Designing an antibody Fv against a Gordonia zinc beta ribbon protein

The target is a recombinase zinc beta ribbon domain-containing protein from Gordonia.

Target sequence: MSVNATKCKTCGQPIRWWRSSVREGGWLCVDYSPDDAGTVKRVPTLDPATRKRVMYGRALTGTDLAAALADGELLFTLHSRTCHGKKAHSAEQ

Starting Fv, numbered sequentially along each chain: VH: EVKLVESGGGLVQPGGSLSLSCAASGFTFSDYTMTWVRQPPGKALEWLALIRDEVNEYTTEYSASVKGRFTISRDNSQSILYLQMNALRAEDSATYYCTRQSKSSTPLEYWGQGTTLTVSS VL: DIQMTQSPASLSVSVGETVTITCRATKNLIVRFAWYQQKQGRSPQLLVYAVSKLADGVPSRFSGSGSGTQFSLRINSLQSEDFGNYYCQHNGAKSRTFGGGTKLEIK

Here is the predicted structure of the unmutated complex.
Amino acid sequence: MSVNATKCKTCGQPIRWWRSSVREGGWLCVDYSPDDAGTVKRVPTLDPATRKRVMYGRALTGTDLAAALADGELLFTLHSRTCHGKKAHSAEQ
Amino acid sequence: EVKLVESGGGLVQPGGSLSLSCAASGFTFSDYTMTWVRQPPGKALEWLALIRDEVNEYTTEYSASVKGRFTISRDNSQSILYLQMNALRAEDSATYYCTRQSKSSTPLEYWGQGTTLTVSS
Amino acid sequence: DIQMTQSPASLSVSVGETVTITCRATKNLIVRFAWYQQKQGRSPQLLVYAVSKLADGVPSRFSGSGSGTQFSLRINSLQSEDFGNYYCQHNGAKSRTFGGGTKLEIK
């Protein structure tokens, strides 16, 4: 394994953390790979204050989500919707 | 001009291994998801695996039929796509196609000429 | 996994006729649906994507339609160069499933 993906502490699945484009100071946790059930669009953004690339996410709903799906865009699932908590349910408790 | 040229097909015994390659040219290779599709003689197309582009950090997906036996990989410096095939079976006999996916969606826009694998005892 | 049931398996038709090929998915699809044409002895080529959008260079006698679980490819005024095999595909983010194919033979 050349690069270790961040993993959910609850279920062990690979995840990504992106800044929210709509909630200042907020974060979105998404599953690592795109999925047909995805609702979050990746928005790479140059932060003018730091001049560094920062990965933003935009959670889509309603007509914006419908349009993105109709365009065939690759979207990501919010991890909160897919986390099964398998480690929390294991006999290791 | 976009070009995809597969190679590495041949005759292999059951249980054997073989690596296919696909030389890509005419486009910025790392910007595109690449895919392997096979077609047994006289039969339908079957998708096998994909490896995503640089923006998606080259993540991979596999069909259930080959997961655990086949490994897709890419050399972005040489613009070569690979398919490592292990534990080969007679039903893996097919023509194997390298394909380039659309930039931000999923249709398979460009196809190589194919390379043929025969698995027989 | 999504399964694609394509029909008919084969057709024998005359030049100038209109042909419809259908494909049914086991799950609702939105836009991740494509058609491919494979002429005898050749590699497949993208024909239609996003249900109804024609790939570059595809003649307007081809059209795709459908929604939900049912999709169609129509060929109006069939030409001799249209013979070959046609495949539908669900081209999802994580998996891609082809239909079983339709062999179109020109009389």
């Amino acid at each position: 394994m050349s690069v270790n993906a961040t993993k959910c502490k609850t279920c062990g699945q690979p995840i990504r953390w992106w800044r929210s484009s709509v909630r200042e100071g907020g974060w979105l946790c998404v599953d690592y790979s795109p999925d047909d059930a995805g609702t979050v669009k990746r928005v790479p953004t140059l932060d003018p204050a730091t001049r560094k690339r920062v990965m933003y996410g935009r959670a889509l709903t309603g007509t914006d989500l419908a349009a993105a799906l109709a365009d065939g865009e690759l979207l990501f699932t919010l991890h909160s919707r897919t986390c099964h908590g398998k480690k929390a349910h294991s006999a290791e408790q | 001009e976009v070009k995809l040229v597969e190679s590495g097909g041949g005759l292999v015994q059951p249980g054997g291994s073989l690596s296919l390659s696909c030389a890509a040219s005419g486009f910025t290779f790392s910007d595109y998801t690449m895919t392997w599709v096979r077609q047994p003689p006289g039969k339908a197309l079957e998708w096998l695996a994909l490896i995503r582009d640089e923006v998606n950090e080259y993540t991979t997906e596999y069909s259930a039929s080959v997961k655990g036996r086949f490994t897709i990989s890419r050399d972005n410096s040489q613009s070569i796509l690979y398919l490592q095939m292990n534990a080969l079976r007679a039903e893996d006999s097919a023509t194997y196609y390298c394909t380039r996916q659309s930039k931000s969606s999923t249709p398979l826009e460009y196809w190589g000429q194919g390379t043929t694998l025969t698995v027989s005892s | 996994d999504i399964q694609m049931t394509q029909s008919p398996a084969s057709l024998s038709v005359s030049v100038g006729e209109t042909v419809t090929i259908t494909c049914r998915a086991t799950k609702n699809l939105i836009v991740r649906f494509a058609w491919y044409q494979q002429k005898q002895g050749r590699s497949p080529q993208l024909l239609v994507y996003a249900v109804s959008k024609l790939a570059d260079g595809v003649p307007s006698r081809f059209s795709g339609s459908g929604s939900g679980t049912q999709f169609s490819l129509r060929i109006n005024s069939l030409q001799s160069e249209d013979f070959g095999n046609y495949y539908c595909q669900h081209n999802g983010a994580k998996s891609r499933t082809f239909g079983g194919g339709t062999k179109l033979e020109i009389k």

All structures and binding changes here come from computational prediction, and none is measured.

The first variant changes VH Glu57 to Tyr in CDR-H2 and VL Lys94 to Ser in CDR-L3. Glu57 forms a salt bridge with target Arg16 and a hydrogen bond to target Tyr32, while Lys94 forms a salt bridge with target Asp35. The variant is predicted to bind far more weakly than the starting design, which remains the parent sequence. The model cannot place it reliably on the target. Removing charge pairs is a plausible cause, although the two effects cannot be separated.

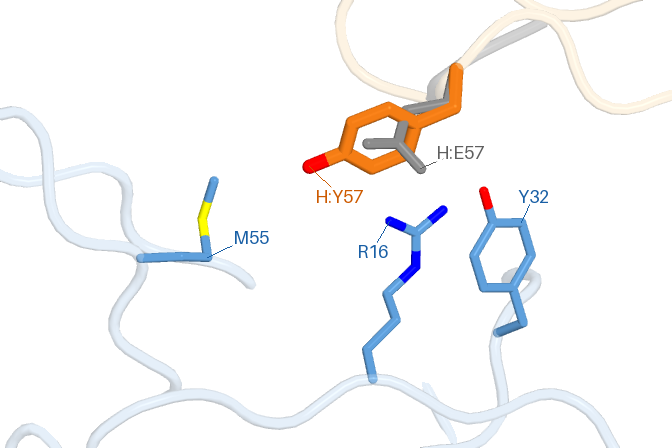
VH Glu57 to Tyr, overlaid on the parent's pose, with the old side chain gray, the new one orange, and target Arg16, Tyr32 and Met55 blue. Here and below, any dashes link polar atoms that lie close in one sampled model; the text goes by what most predictions agree on, which may be fewer bonds.

Next come VH Ser104 to Leu in CDR-H3 and VL Ala93 to Ser in CDR-L3. Ser104 only grazes target Gly72, Glu73 and Leu74. Ala93 rests against target Pro34 and Asp35, and its backbone hydrogen bonds to target Asp36. This variant scores about level with the parent sequence and is not kept. Ser93 preserves the alanine's contacts and adds a hydrogen bond to Asp36, while Leu104 merely brushes target Ala70 and Asp71. The Fv also shifts, so that CDR-H2 gains packing against target Pro44 and Leu74 but loses contacts, including those of VH Glu57 with target Arg16 and Tyr32. The gains and losses may cancel.

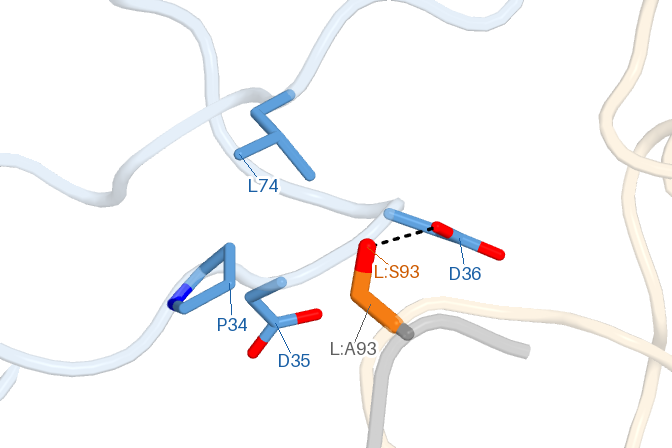
VL Ala93 to Ser, with target Pro34, Asp35, Asp36 and Leu74.

The third variant combines VH Val55 to Ile in CDR-H2 with VH Thr106 to Gln in CDR-H3. Val55 lies against target Arg42, and Thr106 hardly reaches target Leu74. The pair is expected to help, and both substitutions enter the parent sequence. Ile55 keeps the Arg42 contact, and Gln106 now packs against Leu74. Glutamine has a polar tip, but its methylene groups can meet a nonpolar neighbor. Its longer reach may explain the gain, though the larger isoleucine could also contribute.

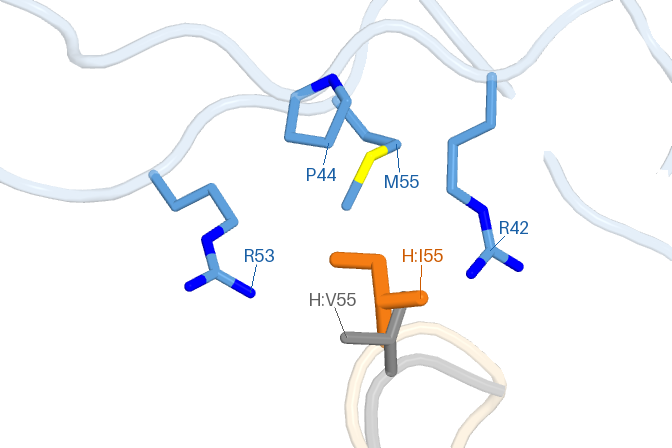
VH Val55 to Ile, with target Arg42, Pro44, Arg53 and Met55.

Within CDR-H3, VH Gln106 to Asn is now paired with VH Pro107 to Ala. Gln106 contacts target Leu74, whereas Pro107 has no lasting contact with the target. By the model, this variant is much less likely to bind, and it is dropped. No dependable bound structure emerges. The shorter asparagine may fall short of Leu74, and replacing proline, whose ring restricts the backbone, may loosen the loop.

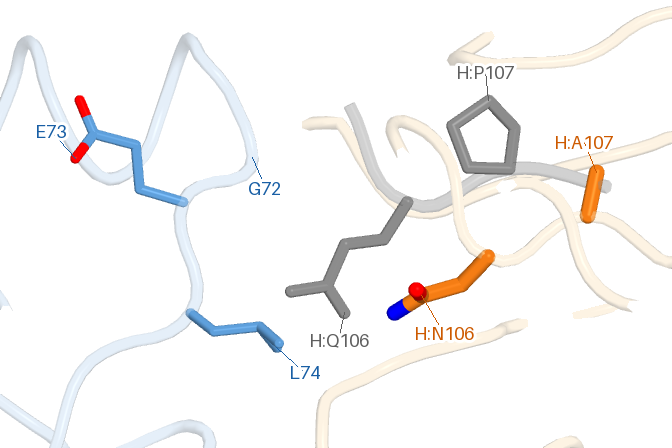
VH Gln106 to Asn and Pro107 to Ala, with target Gly72, Glu73 and Leu74.

Another variant in this loop changes VH Ser105 to Leu and VH Gln106 to Thr. Ser105 makes only glancing contact with target Asp71, while Gln106 sits against target Leu74. Predicted binding is about the same, so the parent sequence stands. Leu105 packs against target Gly72, Thr106 has no stable partner, and VL Lys94 gains a hydrogen bond to the backbone of target Pro34. New packing at VH 105 plausibly offsets what is lost at VH 106.

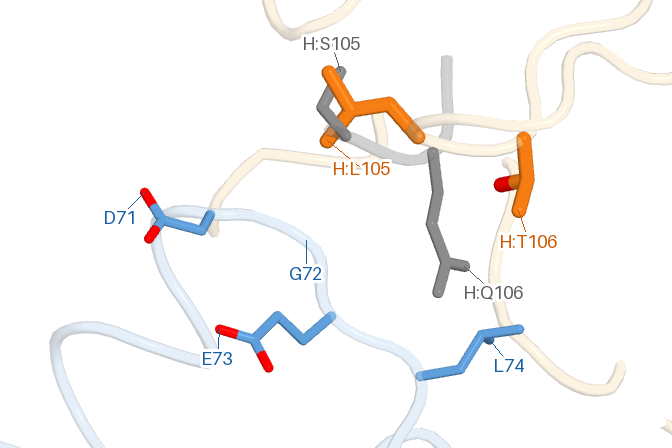
VH Ser105 to Leu and Gln106 to Thr, with target Asp71, Gly72, Glu73 and Leu74.

VL Ala93 to Tyr is tested alone. In the parent sequence, this alanine touches target Asp35 and hydrogen bonds through its backbone to target Asp36. The variant scores far below the parent sequence and is discarded. The model settles on no convincing arrangement for it. Since serine fits here with the backbone hydrogen bond intact, size is the likely problem: an aromatic ring may leave CDR-L3 no room to approach the target.

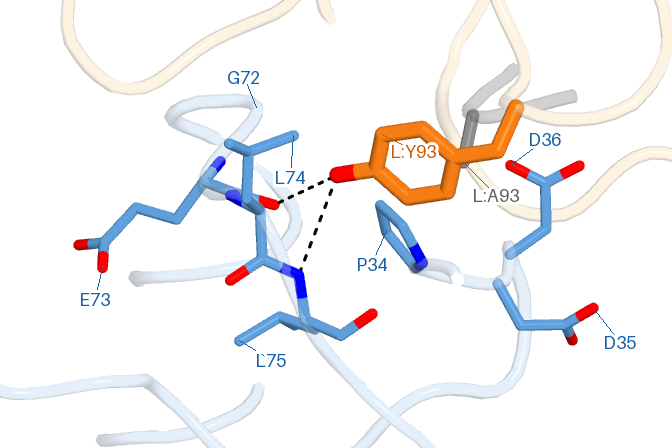
VL Ala93 to Tyr, with target Pro34 through Asp36 and Gly72 through Leu75.

In CDR-L1, the next substitution is VL Arg32 to Tyr. The arginine forms a salt bridge with target Asp36 and a hydrogen bond to the backbone of target Glu73, linking two target loops. This variant is predicted to bind worse, so Arg32 stays. Tyr32 packs against target Asp36 and Leu69 and hydrogen bonds to the Asp36 backbone. Other VL contacts appear, including a salt bridge from Lys53 to target Asp71, but VH Arg52, Ile55 and Thr59 lose their packing. The new contacts apparently cannot repay the loss of the arginine's charge pairing and the looser fit of CDR-H2.

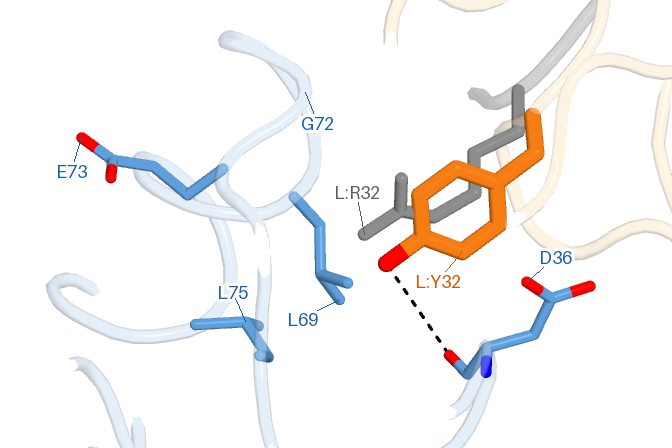
VL Arg32 to Tyr, with target Asp36, Leu69, Gly72, Glu73 and Leu75.

The eighth variant carries VH Glu57 to Ile and VL Arg32 to Val. Both original residues make hydrogen bonds and salt bridges, Glu57 pairing with target Arg16 and Arg32 with target Asp36. Together the substitutions are expected to hurt badly, and neither is retained. The predicted complex is too uncertain to read contacts from. Nonpolar side chains can replace neither kind of interaction, so the target's charged groups are probably left without partners.

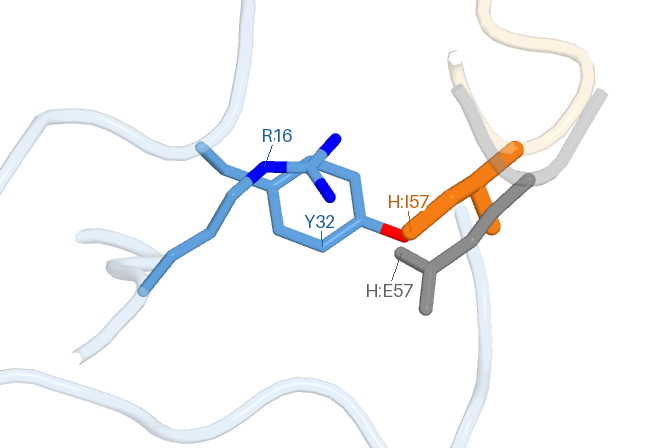
VH Glu57 to Ile, with target Arg16 and Tyr32.

VH Ser105 to Thr adds a methyl group to the CDR-H3 residue that skims target Asp71. Predicted binding is essentially unchanged, and the parent sequence keeps its serine. Thr105 touches Asp71 just as lightly, which suggests that one methyl group adds too little reach to matter.

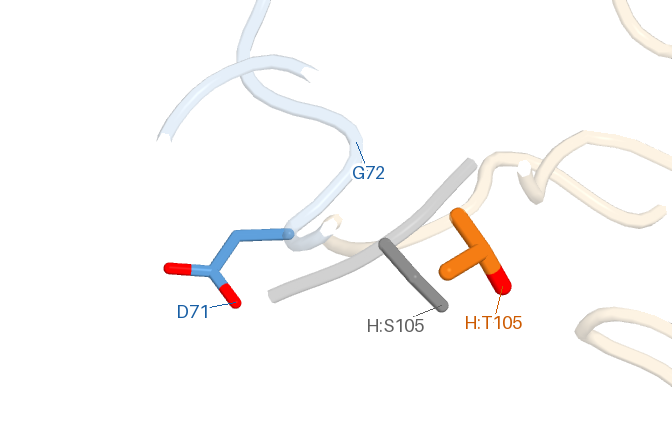
VH Ser105 to Thr, with target Asp71 and Gly72.

Back in CDR-H2, VH Ile55 to Trp accompanies VH Glu57 to Tyr. Ile55 leans on target Arg42, and Glu57 engages target Arg16 and Tyr32. The result is predicted to bind far worse and is set aside. It has no trustworthy placement on the target. Two large rings may crowd the loop while also removing its charge pairing with Arg16, but the tryptophan's own effect is unknown.

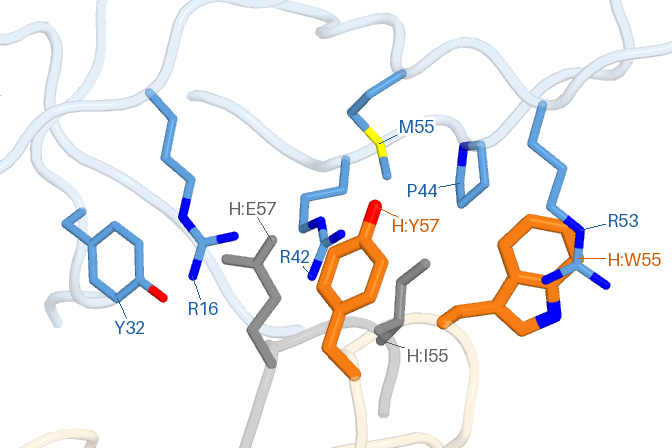
VH Ile55 to Trp and Glu57 to Tyr, with target Arg16, Tyr32, Arg42, Pro44, Arg53 and Met55.

VL Lys94 to Leu replaces the CDR-L3 residue that packs against target Asp35 and forms a salt bridge with it. The variant scores on a par with the parent sequence and is not adopted. Leu94 rests on target Pro34 instead. VH Asn56 gains contact with target Leu74 and VL Ile30 with target Ala37, while CDR-H2 loses some packing and its hydrogen bond to target Tyr32. The Asp35 salt bridge thus seems replaceable, at least when other packing compensates.

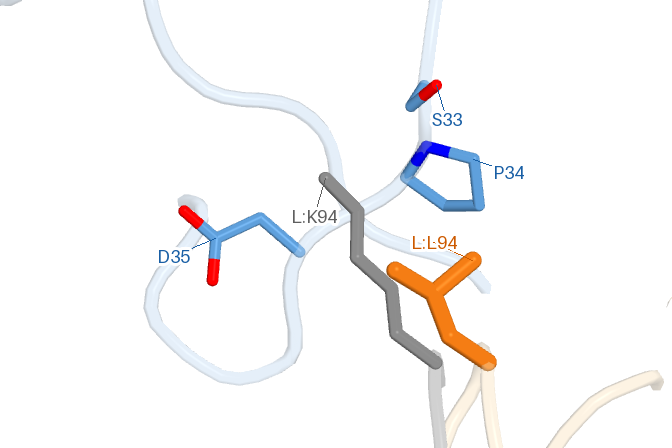
VL Lys94 to Leu, with target Ser33, Pro34 and Asp35.

The twelfth variant changes VH Ser105 to Phe, again at the serine that only just meets target Asp71. It is predicted to bind more tightly and becomes the parent sequence. Phe105 packs against target Asp71 and Gly72, and VL Ala93 gains packing against target Asp36. As the only substitution, phenylalanine earns the credit. Glycine leaves the backbone accessible, and a flat ring probably covers that surface in a way serine and threonine cannot. Leucine also reaches Gly72, but in a variant that gives up VH Gln106.

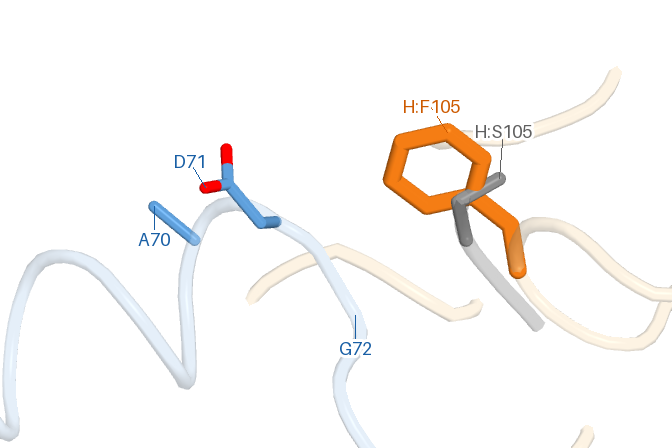
VH Ser105 to Phe, with target Ala70, Asp71 and Gly72.

The next pair is VH Asn56 to Pro and VH Tyr58 to Arg, both in CDR-H2. Asn56 hydrogen bonds to target Arg42, and Tyr58 lightly brushes target Met1. The model rates this variant much less likely to bind, so the parent sequence is retained. Its bound geometry is unresolved. Proline lacks the asparagine's side-chain amide and may distort the loop, while the arginine brings positive charge toward target Arg16 and Arg42. Either could be responsible.

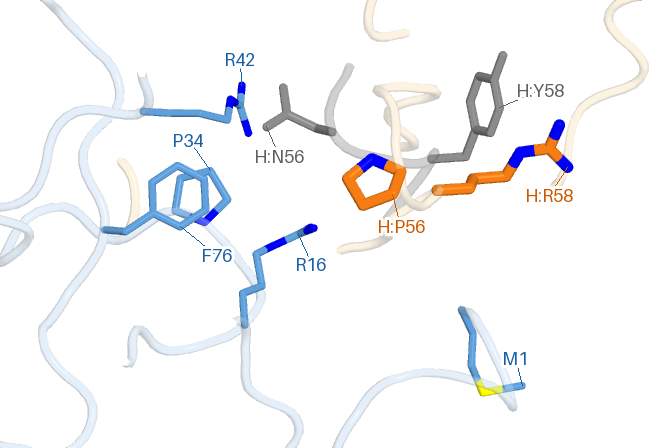
VH Asn56 to Pro and Tyr58 to Arg, overlaid on the parent's pose, with target Met1, Arg16, Pro34, Arg42 and Phe76.

Another variant joins VL Val51 to Ile in CDR-L2 with VL Arg96 to Asn in CDR-L3. Neither original residue touches the target consistently. The variant scores above the parent sequence, and both substitutions are carried forward. The new residues make no stable target contact either, and VL Ala93 loses its packing against target Asp36, so the contacts do not explain the gain. An indirect effect on loop shape or overall charge is possible.

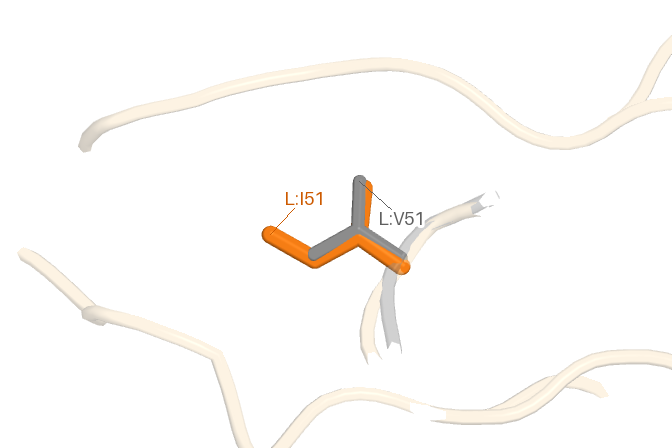
VL Val51 to Ile, with no target residue near enough to be drawn.

VH Glu57 to Tyr is then combined with VL Ile30 to Trp in CDR-L1. Glu57 holds its salt bridge to target Arg16 and hydrogen bond to target Tyr32, and Ile30 lies against Leu69 in a target helix. This variant is predicted to bind more weakly and is not kept. Trp30 still contacts Leu69, but Tyr57 only packs against Arg16. Hydrogen bonds involving backbone atoms appear at target Arg42 and Pro34, while VL Arg32 loses one to target Gly72. Packing against Arg16 is probably a poor replacement for pairing with its charge, although the tryptophan may share the blame.

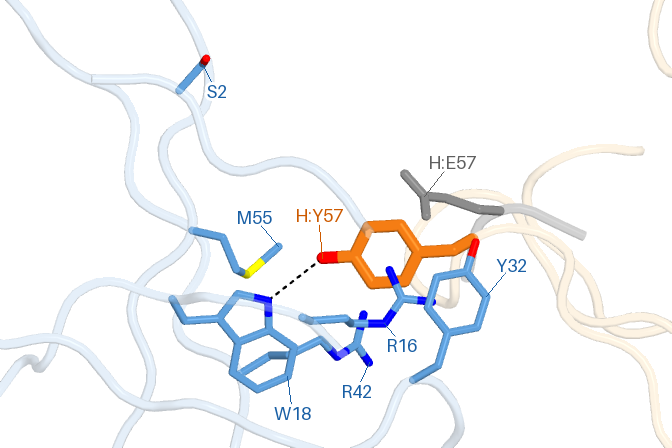
VH Glu57 to Tyr, with target Ser2, Arg16, Trp18, Tyr32, Arg42 and Met55.

The best design overall is the fourteenth variant, which carries VH Val55 to Ile, Ser105 to Phe and Thr106 to Gln, together with VL Val51 to Ile and Arg96 to Asn. It is predicted to bind far better than the starting design, and its modelled interface is moderately confident.

Final Fv: VH: EVKLVESGGGLVQPGGSLSLSCAASGFTFSDYTMTWVRQPPGKALEWLALIRDEINEYTTEYSASVKGRFTISRDNSQSILYLQMNALRAEDSATYYCTRQSKSFQPLEYWGQGTTLTVSS VL: DIQMTQSPASLSVSVGETVTITCRATKNLIVRFAWYQQKQGRSPQLLVYAISKLADGVPSRFSGSGSGTQFSLRINSLQSEDFGNYYCQHNGAKSNTFGGGTKLEIK

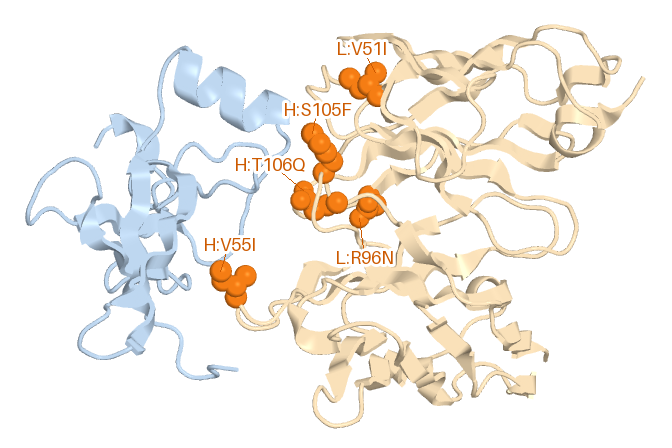
The final complex, with the target pale blue, the Fv pale orange, and side chains that differ from the start as orange spheres.

Against this target, the predictions favor complementary charges at two positions: glutamate at VH 57 facing target Arg16 and Tyr32, and arginine at VL 32 facing target Asp36 and the backbone of Gly72 and Glu73. Every variant replacing either scores below its parent. The evidence for Glu57 is less direct, because it is never changed alone and one shifted pose loses its contacts at no net cost. Charge seems less important at VL 94, where lysine and leucine score alike.

Around these positions, the predictions favor side chains long enough to pack against the target. The clearest case is the aromatic ring at VH 105, over target Asp71 and Gly72. Isoleucine at VH 55, against target Arg42 and Met55, and glutamine at VH 106, against target Leu74, are supported as a pair, as are VL Ile51 and Asn96 outside the contact surface. Nonpolar VL Ile30 and Val31 cover the target helix at Leu69 and Ala70, while VH Arg52, Asn56 and Thr59 meet target Pro34, Arg42 and Tyr32, respectively.

The predictions argue against bulk at VL 93, where a small residue lets the backbone reach target Asp36, and against aromatic or aliphatic replacements for VH Glu57 and VL Arg32. More tentatively, since the evidence comes from paired substitutions, they also disfavor introducing proline at VH 56 or removing it from VH 107.